The target is a bacterial RNA methyltransferase.

Target sequence: MAYDEDLAARIRTVLSDMGDLREQKMMGALCFIVSGHMCCGVTGNALMVRVGRDSYEATLTQDHVRPMEMSGGRRPRGFILVDPPGVETDDALHRWIELGLNFISTLPAK

Starting binder, a 77-residue minibinder: SNLSRREYRRLKRRIRRLYRRYYRRSPEAFVFEEPLTEDEVIEMFIAELEKYYPNPDELTDSELQANLEFYIALLTN

All structures and binding outcomes here are computed predictions, and none has been measured experimentally.

The first candidate carries N77H, and its predicted binding holds about steady. At the binder's C-terminus, Asn77 rests against target Gly78, whereas histidine lies against target Arg53 instead. This exchange of neighbors appears to bring no net benefit, so the starting design remains the current lead.

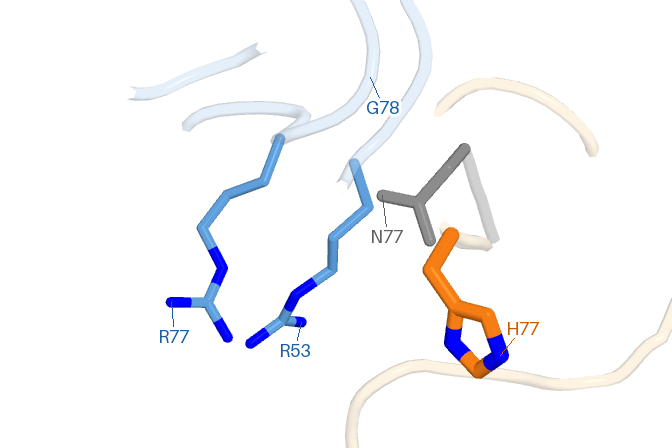
The N77H swap beside target Arg53, Arg77 and Gly78, with the old side chain in gray, the new one in orange and target residues in blue. Dashes in these pictures mark polar contacts in a single prediction; the description keeps to bonds found in a majority of the models.

The next swap is T76S, and the computed verdict is that it stabilizes binding. Serine keeps the hydroxyl of this binder loop residue and drops its methyl group. Neither side chain makes a lasting contact with the target, so the contacts do not explain the gain. T76S is carried forward in the current lead.

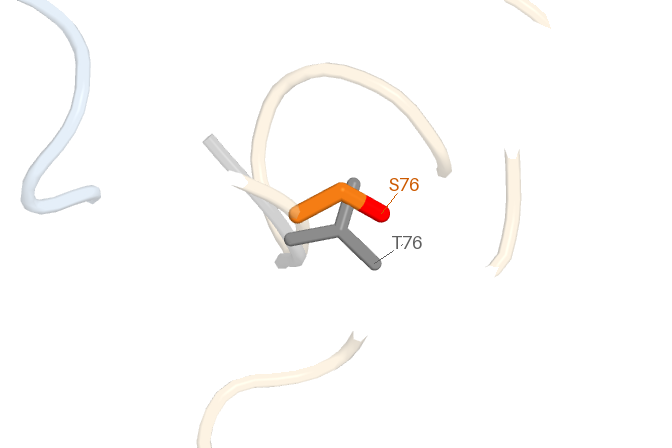
The T76S swap, with no target residue near enough to be drawn.

The predicted consequence of L74M is preserved binding. Leu74, in binder helix 3, sits against a hydrophobic patch formed by target Met68, Met70, Pro76 and Phe79. Methionine reaches the same residues, and binder Phe45 picks up a contact with target Met27. A flexible nonpolar chain of similar volume seems to serve about as well, and the current lead keeps leucine.

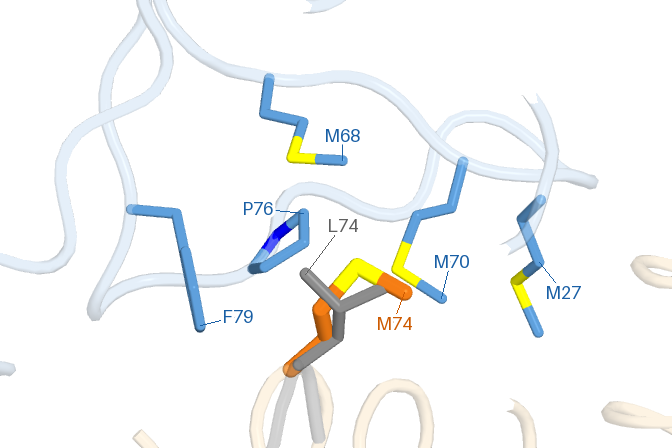
The L74M swap among target Met27, Met68, Met70, Pro76 and Phe79.

For T60S, the modelled effect on binding is essentially null. This binder loop position has no persistent contact with the target as either threonine or serine, which is consistent with a lost methyl group mattering little here. The swap is not kept.

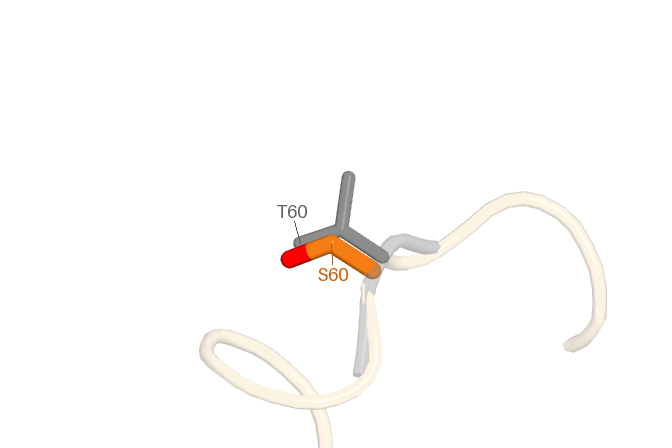
The T60S swap, with no target residue within drawing distance.

Compared with the current lead, the binder carrying K51L shows little change in predicted affinity. Lys51, in binder helix 2, only grazes target Met70 and Ser71, and leucine merely brushes the serine. The position is probably too peripheral for a hydrophobic side chain to bury much surface, and lysine stays.

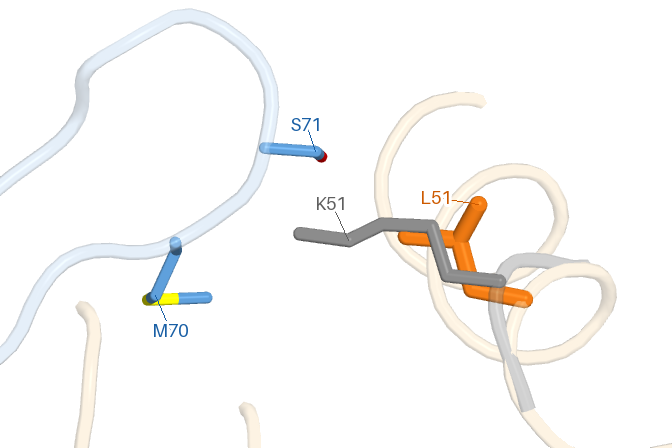
The K51L swap near target Met70 and Ser71.

All told, the N77P candidate is predicted to bind the target more strongly. In the current lead, binder Asn77 lies against target Arg53; proline keeps that contact and also meets the target's own Arg77. Its ring restricts the backbone and offers a nonpolar face to the long arginine side chains, either of which may help settle the binder's tail. N77P joins T76S in the current lead.

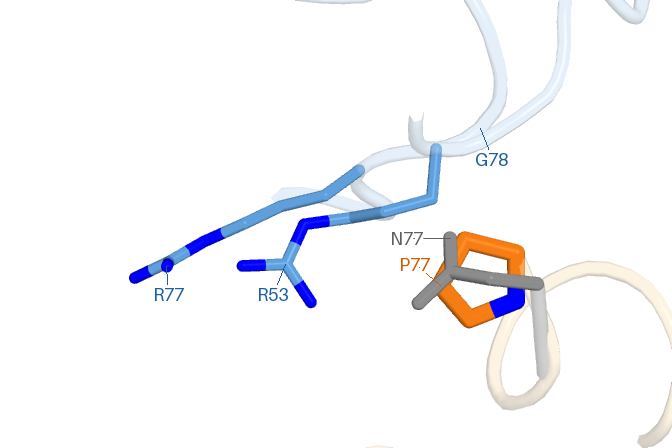
The N77P swap beside target Arg53, Arg77 and Gly78.

The computed verdict on F70V is worsened binding. Phe70, in binder helix 3, nestles among target Met26, Met27, Cys31, Met38 and Met48. Valine no longer reaches Met27 or Met48, and binder Asn67 loses its hydrogen bond to the target Met27 backbone. Although binder Leu74 gains a contact with target Met38, the short side chain probably leaves this sulfur-rich pocket underfilled. Phenylalanine is retained.

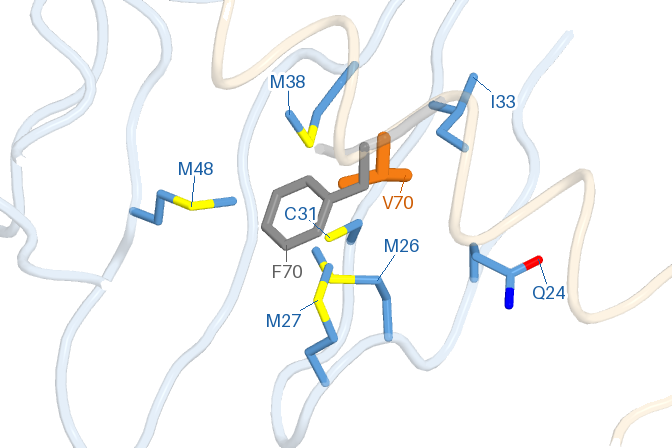
The F70V swap with target residues including Met26, Met27, Cys31, Met38 and Met48.

The next candidate, N67G, is modelled as destabilizing for binding. Asn67, in binder helix 3, contacts target Met26 and Met27 and hydrogen bonds to the latter's backbone. Glycine only skims these residues, and binder Tyr71 also loses touch with target Met27. The missing hydrogen bond and packing are likely causes, perhaps compounded by glycine's tendency to loosen helices. The swap is dropped.

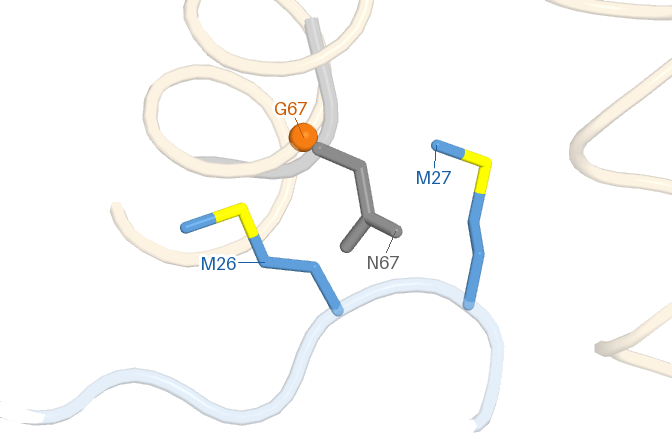
The N67G swap next to target Met26 and Met27.

The expected consequence of N67Y is weakened binding. Tyrosine still touches target Met26 but gives up asparagine's contact and backbone hydrogen bond with target Met27. Binder Ala66 also parts from target Gln24, and binder Tyr71 from target Met27. Since removing and enlarging the side chain both hurt, the site seems to suit a compact hydrogen-bonding group. Asn67 stays in the binder.

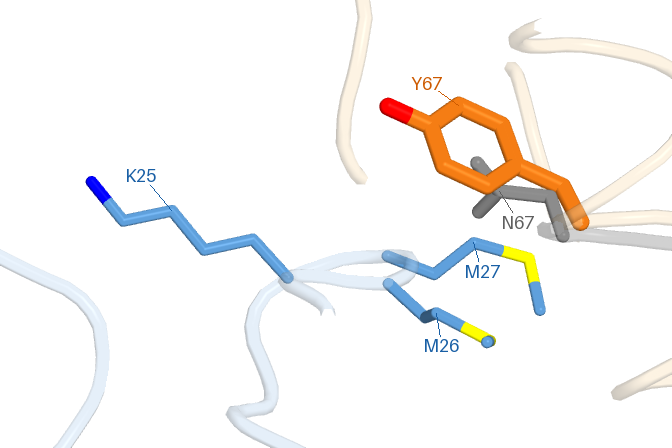
The N67Y swap next to target Lys25, Met26 and Met27.

For F70L, the predicted effect on binding is unfavorable. Leucine keeps the contacts with target Met26, Cys31 and Met38 but, like valine, misses Met27 and Met48. Hydrophobicity alone thus appears insufficient, and the pocket may need the reach and broad face of the aromatic ring. The current lead is unchanged.

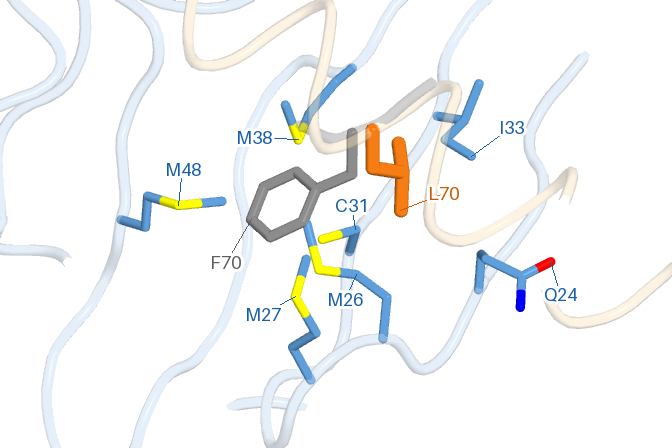
The F70L swap with target residues including Met26, Met27, Cys31, Met38 and Met48.

Relative to the current lead, the binder carrying F70Q shows a large loss of predicted affinity. Of phenylalanine's target partners, glutamine retains only Met26 and Met38, while binder Leu74 gains a contact with Met38. Beyond filling the pocket poorly, glutamine brings a polar amide into nonpolar surroundings, which may explain the size of the loss. It is not adopted.

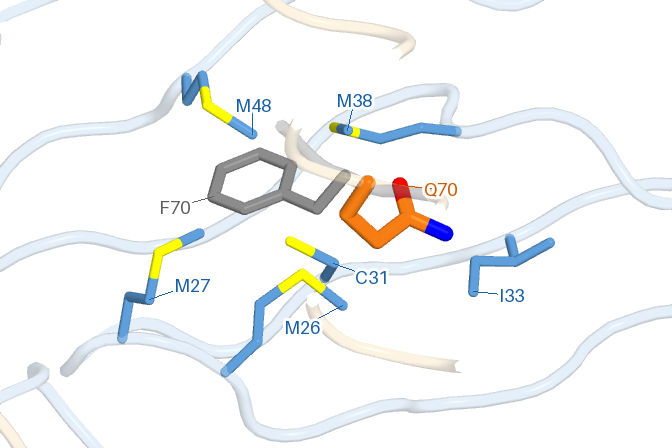
The F70Q swap among target Met26, Met27, Cys31, Ile33, Met38 and Met48.

Overall, the S26Y candidate binds the target more strongly in the prediction. Ser26, in a binder loop, has no lasting target contact, whereas the longer tyrosine reaches Lys110 at the target's C-terminus. An aromatic ring can lie along the hydrocarbon part of a lysine, so the gain plausibly comes from extending the interface. The current lead now carries S26Y, T76S and N77P.

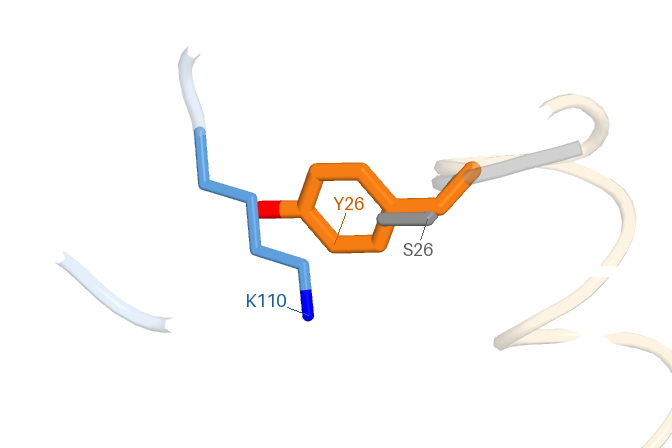
The S26Y swap beside target Lys110.

The verdict on L74F is that predicted binding worsens sharply. Phenylalanine keeps leucine's contacts with target Met68, Met70, Pro76 and Phe79 and extends to Met38 and Met48. Binder Phe45 gains target Met27, while binder Ala66 loses target Met26. The ring may crowd the pocket occupied by binder Phe70 and shift helix 3, so added contacts need not mean a better fit. Leucine is retained.

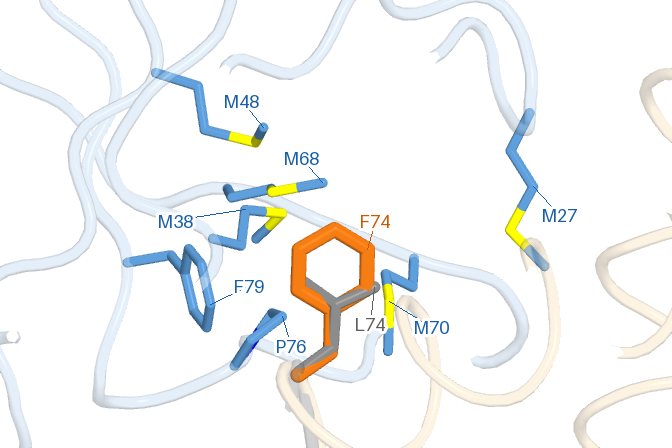
The L74F swap among target Met27, Met38, Met48, Met68, Met70, Pro76 and Phe79.

The next swap, L74D, is computed to be strongly destabilizing for binding. This candidate cannot be placed reliably on the target, so its contacts are unknown. Leucine occupies a nonpolar patch, and the cost of stripping water from a charged aspartate there is a likely explanation. The swap is discarded.

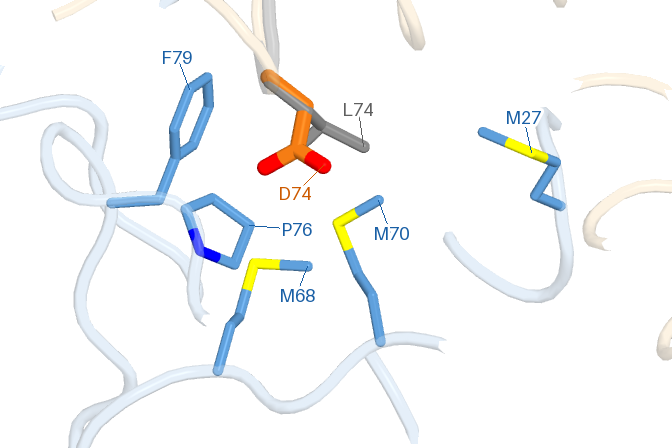
The L74D swap laid onto the earlier design's pose, with target Met27, Met68, Met70, Pro76 and Phe79.

The modelled consequence of E33R is greatly weakened binding. Glu33, in a binder loop, forms salt bridges with target Arg53 and Arg77. The new arginine still touches target Arg77 but sets positive charge beside positive charge, probably turning attraction into repulsion. Binder Glu48 also loses its hydrogen bond to the target Ser71 backbone, and binder Pro77 separates from target Arg77. New contacts from binder Phe45 to target Met27 and binder Ala73 to target Phe79 evidently do not compensate, and glutamate stays.

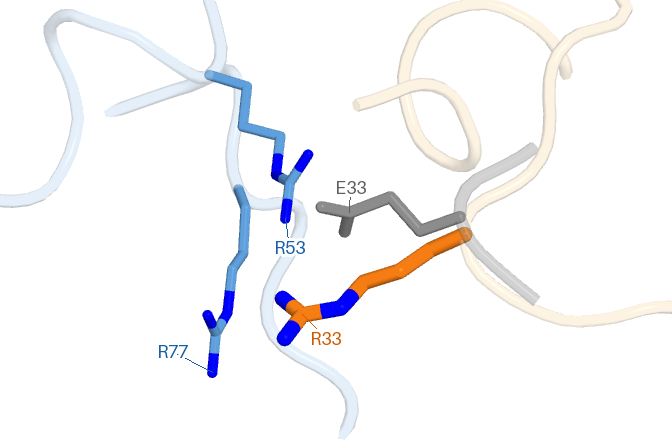
The E33R swap beside target Arg53 and Arg77.

For P77N, which restores the original terminal residue, the expected effect on binding is unfavorable. Asparagine settles against target Gly78 and gives up proline's contacts with target Arg53 and Arg77. This agrees with the earlier gain from N77P and suggests that the benefit persists alongside binder Tyr26. Proline is kept.

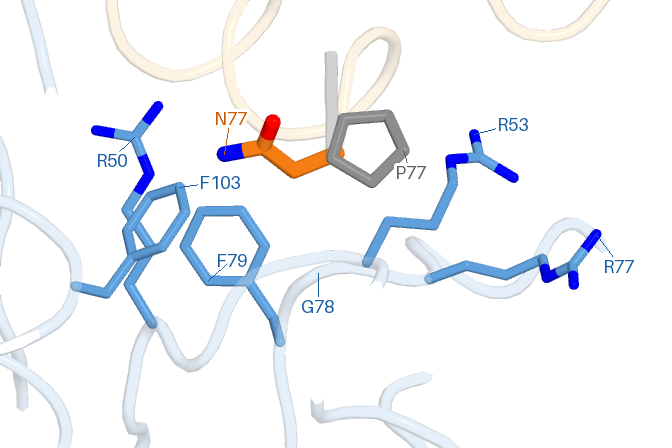
The P77N swap with target residues including Arg53, Arg77 and Gly78.

Against the current lead, the binder carrying L74Q shows a steep drop in computed affinity. Glutamine touches the same target residues as leucine, and binder Phe45 gains target Met27. However, binder Glu33 loses its salt bridge to target Arg53, and binder Pro77 its contact with target Arg77. Because the similarly sized methionine is tolerated, burial of the polar amide is the likelier problem than bulk. The swap is not kept.

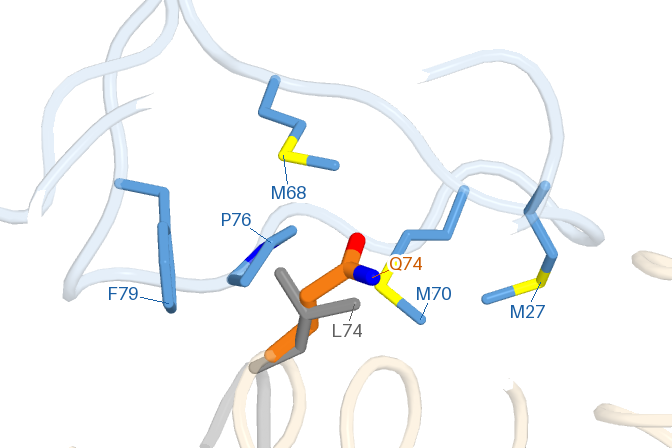
The L74Q swap among target Met27, Met68, Met70, Pro76 and Phe79.

The best design overall combines S26Y, T76S and N77P. Its predicted binding is far better than that of the starting design, and its interface is modelled with confidence.

Final sequence: SNLSRREYRRLKRRIRRLYRRYYRRYPEAFVFEEPLTEDEVIEMFIAELEKYYPNPDELTDSELQANLEFYIALLSP

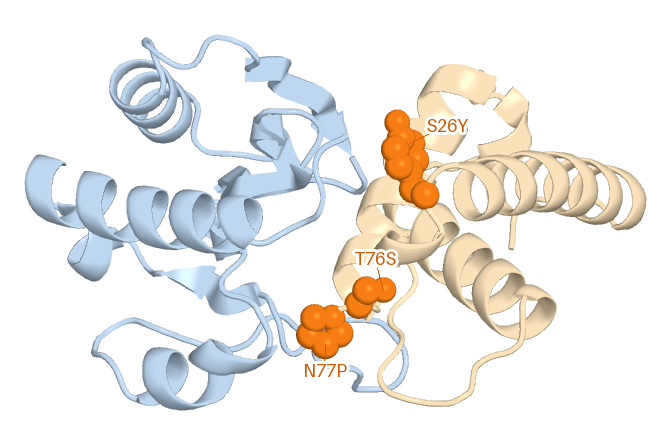
The whole final complex, with the target in pale blue, the binder in pale orange and the side chains that differ from the start as orange spheres.

The predictions favor a binder whose helix 3 fits closely against the target's methionine-rich surface. Binder position 70 does best with phenylalanine, which spans target Met26, Met27, Cys31, Met38 and Met48. Binder position 74 suits a medium-sized nonpolar residue, leucine or methionine, against target Met68, Met70, Pro76 and Phe79. Binder position 67 favors asparagine, hydrogen bonded to the target Met27 backbone. Binder Glu48, Leu49, Tyr52, Tyr53 and Tyr71 also surround that methionine, and binder Glu34 pairs with target Arg74, although no swap tests these positions.

Around this core, the predictions favor an acidic residue at binder position 33 facing target Arg53 and Arg77, a terminal proline against the same arginines, and tyrosine at binder position 26 reaching target Lys110. Serine is preferred to threonine at binder position 76 for no evident structural reason, while binder positions 51 and 60 tolerate the swaps tried. The changes to avoid in the binder, as judged by predicted binding, are smaller or polar residues at 70, bulky aromatic, polar or charged residues at 74, loss of the hydrogen bond at 67, and positive charge at 33.